# Side-chain swaps in a minibinder against a DUF4240 protein

The target was a DUF4240 domain-containing protein from Pseudonocardiaceae.

Target sequence: MPVESLDWLRADPERWAHVDYVRGVDDDGVPGDVNRSTRELVLGMLARDHLPDDAELVRYLLRQEIAAHEASWGYGDSLGAAALLLVDCGAVEDVWLVWQAKNANVDTFIGIDRELLFGAGVAETLEFVRASDHRDRDELLEYVNDGVPTEEDIRALLGWLREYHRF

Starting binder sequence: MDKNSPEYKKALGDYYKELLKEGLEKLIEKPDDPEEKKEILRDLKKIMHDINKEFGAGEGEKKIREALKELKEKL

Folding the sequences together gives this model.
Amino acid sequence: MPVESLDWLRADPERWAHVDYVRGVDDDGVPGDVNRSTRELVLGMLARDHLPDDAELVRYLLRQEIAAHEASWGYGDSLGAAALLLVDCGAVEDVWLVWQAKNANVDTFIGIDRELLFGAGVAETLEFVRASDHRDRDELLEYVNDGVPTEEDIRALLGWLREYHRF
Amino acid sequence: MDKNSPEYKKALGDYYKELLKEGLEKLIEKPDDPEEKKEILRDLKKIMHDINKEFGAGEGEKKIREALKELKEKL
Repeated sequence: MPVESLDWLRADPERWAHVDYVRGVDDDGVPGDVNRSTRELVLGMLARDHLPDDAELVRYLLRQEIAAHEASWGYGDSLGAAALLLVDCGAVEDVWLVWQAKNANVDTFIGIDRELLFGAGVAETLEFVRASDHRDRDELLEYVNDGVPTEEDIRALLGWLREYHRF
Repeated sequence: MDKNSPEYKKALGDYYKELLKEGLEKLIEKPDDPEEKKEILRDLKKIMHDINKEFGAGEGEKKIREALKELKEKL
């Protein structure tokens, strides 16, 4: 059943299963990511036309991309687009999903810049993380301790990423 | 050897680069256990942190990128 529109997905969260990471066996017996092309399509539509209420759909998509990247090597454009979309939604608590995406494999760790962790604001993100009881709290704080980006650094990165992902 | 000397700094940087390559080679061997994969990545991040303390912010990320590029070119 093809995904024809964002409104179709927005109308019913049960329909989000169409974008699930599914390790399936194709007709040739080769394991793969069954719904990768569908997620790419939906992320492309969201890059053009996301709404504030899309945050839960974006979180869902990012979780599927994380699962795919935990099972593989590489840093795909779809993971980057999903992370950027989530940062554009602006919720500071989503720093943990971005952190999880960054840690999915070594390529994503290198490829997702530290500035993206601060998309909701530097001070706001640090205050949130410091107050958090998340298991990765100390690891994230140690990681950023030697290089907290400026607000200008974040704006520059986000601008470049929006151009790259054709926002 | 003087710890502030260019020779010592170069030797220390080379040592860290070899540690990164060792960890990256473990990941390239594709460990089956997800927890082992997480441990290796955690060790790489600790090495990266140490490089940043010694050589400046961002330098550890650069060395990981360089080491990974070199290892992938040999595949």

All structures and binding effects described here were computed, and however reasonable they seem, none was measured.

## 1. L41N

Swapping L41 for asparagine in helix 2 of the binder lowered predicted affinity. Neither the starting design nor the variant could be placed reliably on the target, so no particular contact could account for the fall. The starting design remained the template, the best design so far and the basis for the next swap.

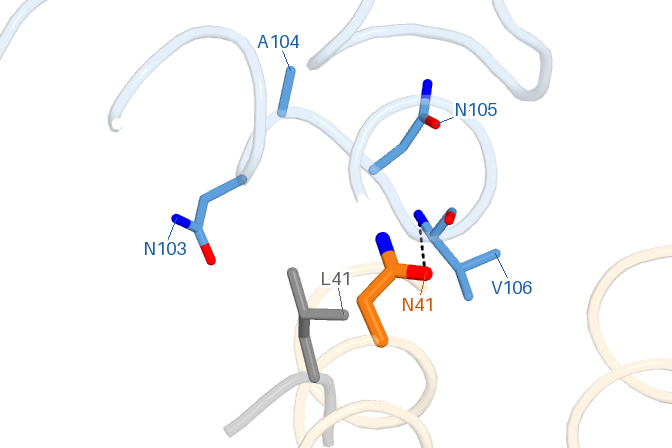
L41N near target N103, A104, N105 and V106, with the old side chain in gray, the new one in orange and target residues in blue. Dashes in these pictures mark polar contacts in a single prediction; some don't hold up in repeat predictions, and the text doesn't count them.

## 2. K45Q

With K45Q, also in helix 2, predicted affinity held steady. Glutamine removed a positive charge while keeping a long polar side chain, but the binding mode was uncertain with either residue. The template kept its lysine.

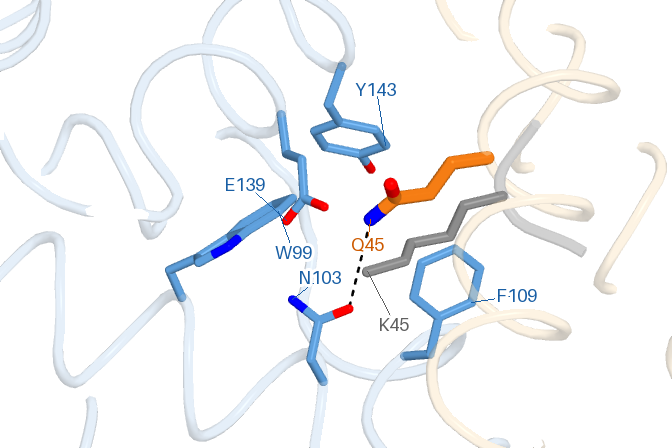
K45Q with target W99, N103, F109, E139 and Y143.

## 3. K72L

The swap K72L, near the end of the binder's helix 3, made no appreciable difference to predicted affinity. Exchanging a charged side chain for a hydrophobic one left the complex as poorly defined as before, and the swap was set aside.

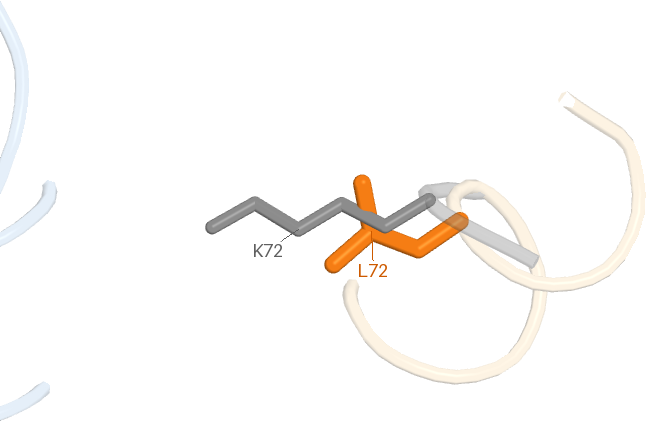
K72L, with the old binder overlaid on the new pose and no target residue close enough to draw.

## 4. L41E

Predicted affinity fell with L41E. Like asparagine, glutamate put a polar group in place of the binder's hydrophobic leucine, this time with a negative charge. Without a dependable model of either complex the cause stayed open, and leucine was retained.

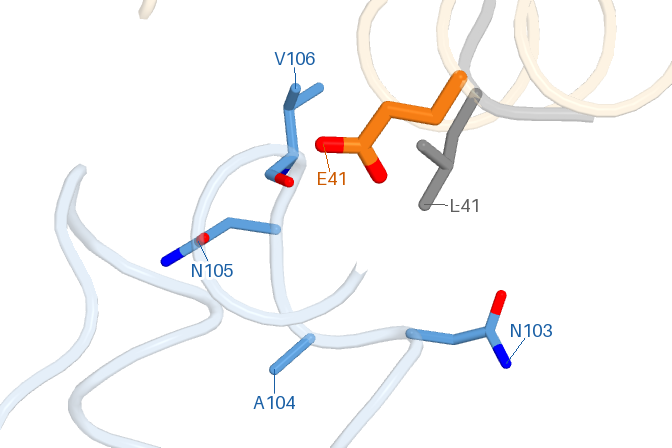
L41E beside target N103, A104, N105 and V106.

## 5. L27G

Removing a side chain from helix 1 with L27G raised predicted affinity. The binder now took up a well-defined position, in which G27 just grazed target W73. Glycine may have made room for the tryptophan in this arrangement, although so faint a contact hardly explained the gain. The variant became the template.

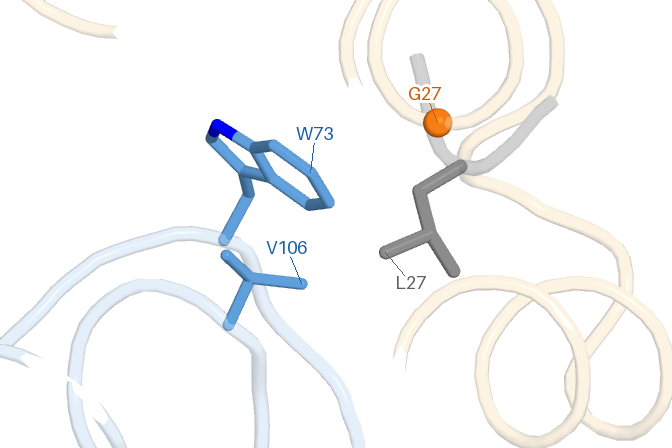
L27G with target W73 and V106.

## 6. L41N

On the G27 template, L41N brought a fall in predicted affinity. The binder's leucine had rested against target N103, V106 and F109, whereas the asparagine variant had no trustworthy placement. In this arrangement the position probably needed to cover the nonpolar valine and phenylalanine, a task to which an amide is poorly suited. The swap was discarded.

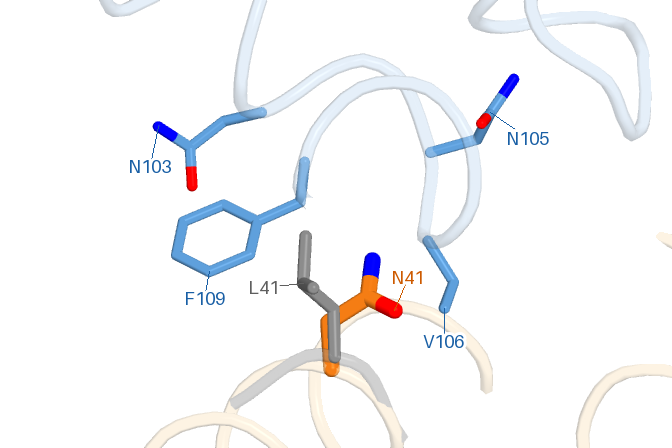
L41N overlaid on the earlier design's pose, with target N103, N105, V106 and F109.

## 7. K37Q+L41N+L44I+K45P

Predicted affinity dropped steeply with K37Q+L41N+L44I+K45P, all in helix 2. In the template, K37 had hydrogen-bonded to the backbone of target S72, L41 had covered the patch around V106, and L44 had also touched V106. Binder K45 had hydrogen-bonded to target N103, leaned on F109 and formed a salt bridge with E139.

The variant lost its defined binding mode and was rejected. Proline could have both distorted the helix and forfeited the salt bridge, but L41N was already unfavorable here, and the contributions could not be separated.

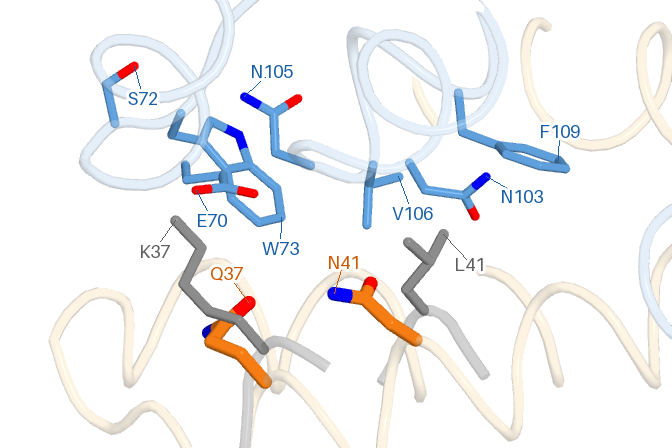
L41N and K37Q overlaid on the earlier design's pose, with target E70, S72, W73, N103, N105, V106 and F109.

## 8. G13A

G13A, in helix 1, left predicted affinity essentially unchanged. Neither residue made lasting contact with the target. Alanine generally favors a helix more than glycine does, but no benefit showed here, and the template was unaltered.

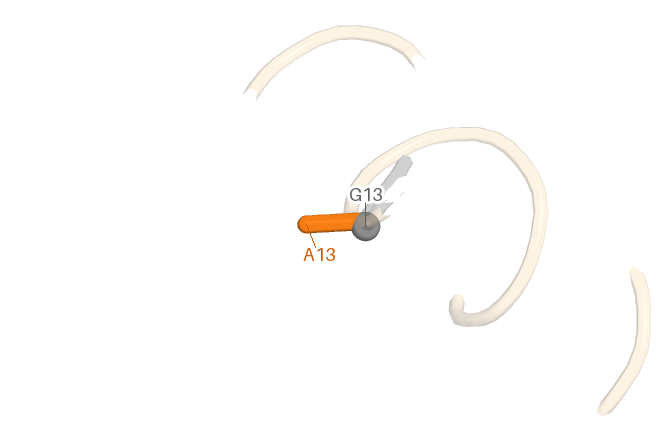
G13A, with the old binder overlaid on the new pose and no target residue within drawing range.

## 9. L24M+L41F+A57L+L68M

The combination L24M+L41F+A57L+L68M reduced predicted affinity. Before the swaps, binder L24 had brushed target V106, L41 had lain on N103, V106 and F109, A57 had sat against D146, and L68 had lightly touched D107 and I110. Afterwards the complex could not be modelled with confidence. All the replacements were hydrophobic, so their greater length or bulk may have spoiled the fit, though no single swap could be blamed. None was kept.

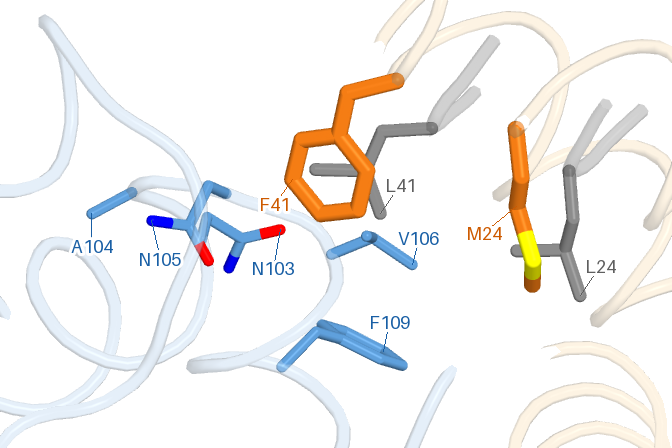
L41F and L24M with target N103, A104, N105, V106 and F109.

## 10. N52V

Predicted affinity rose with N52V in helix 2. The asparagine had touched and hydrogen-bonded to target D146; valine instead settled against target F109 and Y143, aromatic rings that plausibly suited its nonpolar surface.

The whole binder shifted as well. Its L24 and L41 reached target W73 and its P34 met R23, while L41 left N103 and V106, and K37 lost its hydrogen bond to the S72 backbone. The gain may therefore have reflected the new seating as much as the local packing. V52 entered the template.

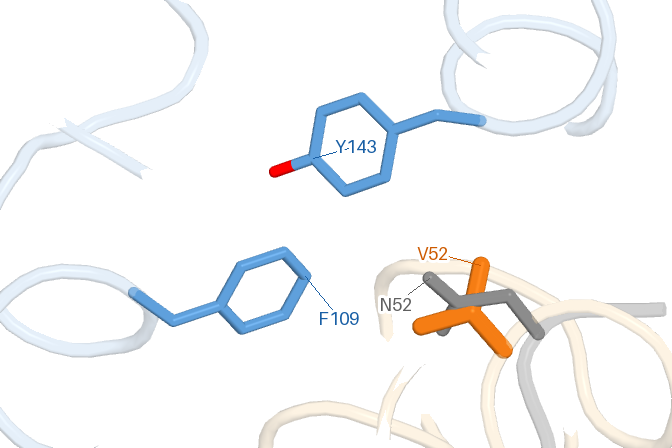
N52V with target F109 and Y143, the old binder overlaid on the new pose.

## 11. K45R

K45R produced a large rise in predicted affinity. In the shifted complex, the lysine had merely rested on target N103. Arginine kept that contact, added a hydrogen bond to N103 and formed salt bridges with target D136 and E139. Both side chains are positive, so the advantage probably lay in the reach of arginine and its broad guanidinium group, which can engage several partners at once.

Nearby, binder H49 gained packing against target W99 and F109, while the backbone of binder G58 lost a hydrogen bond to D146. The swap was carried forward.

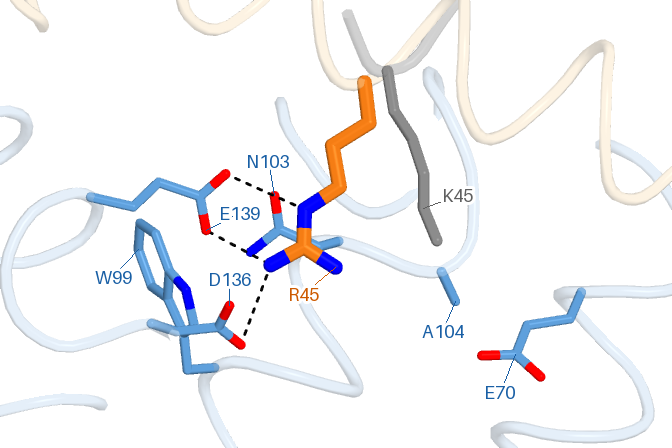
K45R among target E70, W99, N103, A104, D136 and E139.

## 12. L24I+I40V+R65M+L68P

With L24I+I40V+R65M+L68P, predicted affinity declined. At binder position 24, isoleucine kept the contact with target W73 but lost V106, and position 40 stayed clear of the target with either residue. In helix 3, M65 still lay against target I110 but lacked the arginine's hydrogen bond to its backbone. P68 gave up the leucine's packing on V106 and I110.

Thinner coverage of these nonpolar residues, perhaps compounded by proline within a helix, was a likely cause, although the swaps were not tested singly. The template stood.

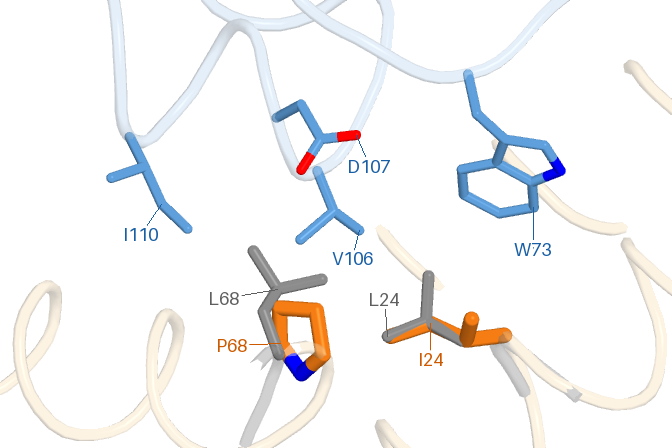
L24I and L68P with target W73, V106, D107 and I110.

## 13. A57G

Predicted affinity fell sharply with A57G, at the start of helix 3. The alanine had packed against target Y143 while its backbone hydrogen-bonded to D146. Glycine kept that bond and replaced the packing with a backbone-to-backbone hydrogen bond to Y143, and binder G58 regained its bond to D146.

Farther away, however, binder L41 lost contact with target E70 and N105, and R45 lost its salt bridge to D136. The methyl group may have helped seat the binder, or glycine may have loosened the start of the helix. Extra hydrogen bonds evidently did not compensate, and alanine stayed.

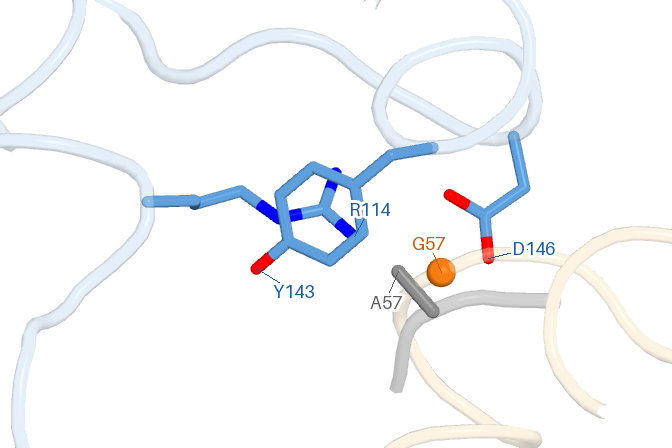
A57G with target R114, Y143 and D146.

## 14. L44Q+H49R+A57Y+L68Q

A large fall in predicted affinity followed L44Q+H49R+A57Y+L68Q. Binder L44 had packed against target W73 and V106, and L68 against V106 and I110. H49 had lain on target W99, F109 and E139 with hydrogen bonds to N103 and E139, while A57 had fitted against Y143 and bonded to D146.

No reliable complex emerged for the variant, which was dropped. Polar glutamines facing a hydrophobic patch, the loss of the histidine ring and crowding by tyrosine were all possible causes.

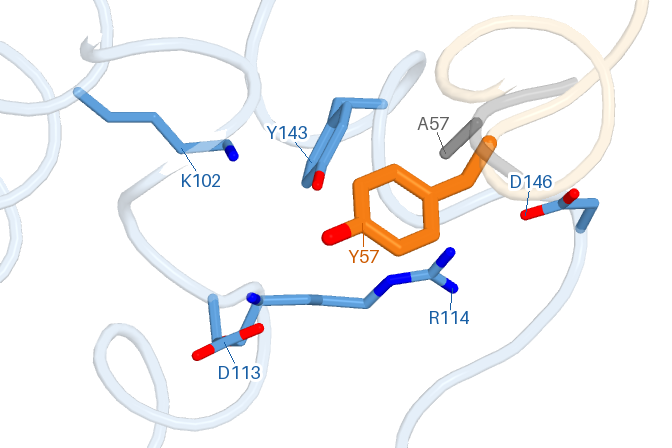
A57Y overlaid on the earlier design's pose, with target K102, D113, R114, Y143 and D146.

## 15. G27L+L41N+A67V+K72R

G27L+L41N+A67V+K72R increased predicted affinity. The restored L27 packed against target W73, which glycine had only skimmed. Binder L41 had touched target E70, W73 and N105; N41 kept N105 and hydrogen-bonded to the backbone of E70 and S72. Positions 67 and 72 of the binder had no persistent target contact before or after. Elsewhere, binder I28 reached W73 and K38 met E70 and A71, while L24 and L44 left W73, and R65 lost its hydrogen bond to I110.

L41N had been unfavorable in steps 1 and 6, but since step 10 this position had faced a different surface, where backbone groups could plausibly satisfy an amide. The same shift may have made leucine useful at position 27. Neither swap could be credited alone, and all four passed into the template.

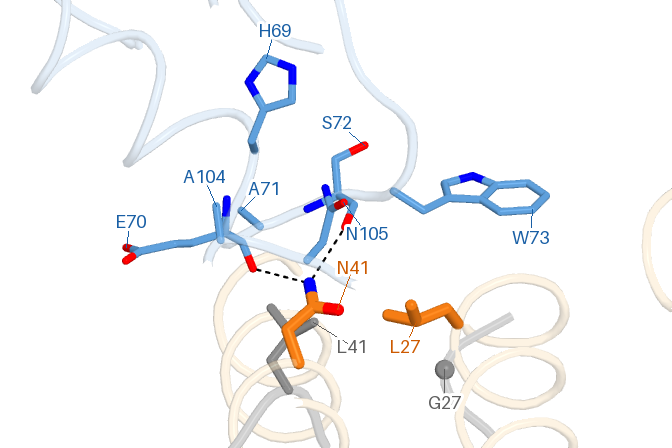
L41N and G27L with target H69, E70, A71, S72, W73, A104 and N105.

## 16. K37T

Predicted affinity was about the same after K37T in helix 2. Threonine preserved the lysine's contact with target A71 and also touched S72, while binder H49 lost its hydrogen bond to E139. The position's positive charge appeared dispensable, but with no net gain the template retained K37.

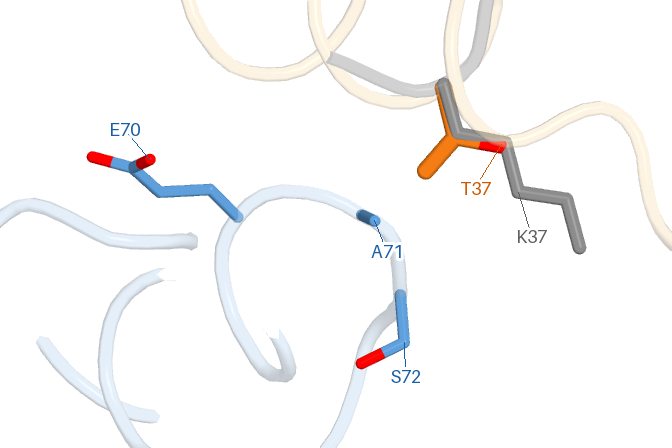
K37T beside target E70, A71 and S72.

## 17. N41L+K53F+G58L+R65Y

The set N41L+K53F+G58L+R65Y sent predicted affinity steeply down. In the template, N41 had hydrogen-bonded to the backbone of target E70 and S72, K53 had lain against E142, the G58 backbone had bonded to D146, and R65 had rested on I110.

The variant's position on the target was uncertain, and it was not adopted. Leucine could not reproduce the amide's bonds, phenylalanine removed a positive charge beside a glutamate, and a side chain at position 58 may have disturbed the turn into helix 3. Which change mattered most was unresolved.

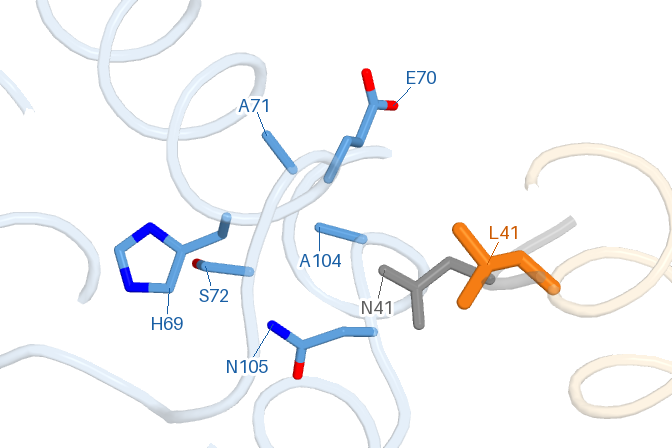
N41L with target H69, E70, A71, S72, A104 and N105.

## 18. L24R+K38V+V52I+G56Y

Under L24R+K38V+V52I+G56Y, predicted affinity fell a long way. Binder L24 had packed on target V106, K38 on E70 and A71, and V52 on Y143, while G56, in the loop between helices 2 and 3, had just reached D146. The variant had no credible binding mode. A charge facing V106, the loss of lysine beside E70 or added bulk around the loop might each have contributed. The template was left as it was.

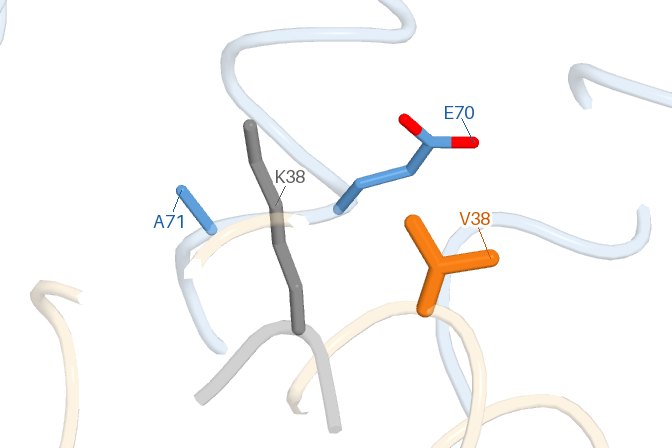
K38V with target E70 and A71.

## The best design and the target's preferences

The best design was the template from step 15, which differed from the start by L41N+K45R+N52V+A67V+K72R. It had a confidently modelled interface and far higher predicted affinity.

Final binder sequence: MDKNSPEYKKALGDYYKELLKEGLEKLIEKPDDPEEKKEINRDLRKIMHDIVKEFGAGEGEKKIREVLKELREKL

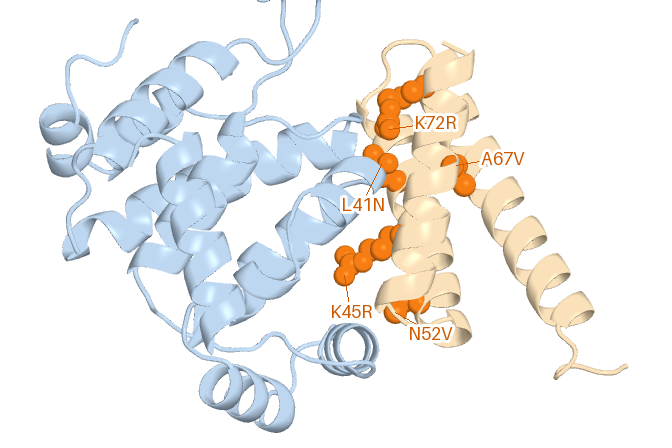
The whole final complex, with the target in pale blue, the binder in pale orange and side chains that differ from the start as orange spheres.

The predictions favored a hydrophobic center, with binder L24, L44, M48, I64 and L68 covering target V106, F109 and I110, and the compact V52 and A57 against Y143. Binder L27 and I28 covered target W73. Around this center they favored well-placed polar groups, above all arginine at position 45 between target N103, D136 and E139. Binder H49 combined ring packing with hydrogen bonds to N103 and E139, while D32 and E61 paired with target R23 and K102, although these residues were never tested singly. Asparagine at position 41 appeared suitable only once it faced the backbone of target E70 and S72.

The clearest change to avoid was glycine at position 57. On the weaker evidence of combined swaps, the predictions also disfavored proline within the contacting helices, polar or charged replacements for the central leucines, and bulky side chains at binder positions 56 to 58, where the backbone ran close to target D146.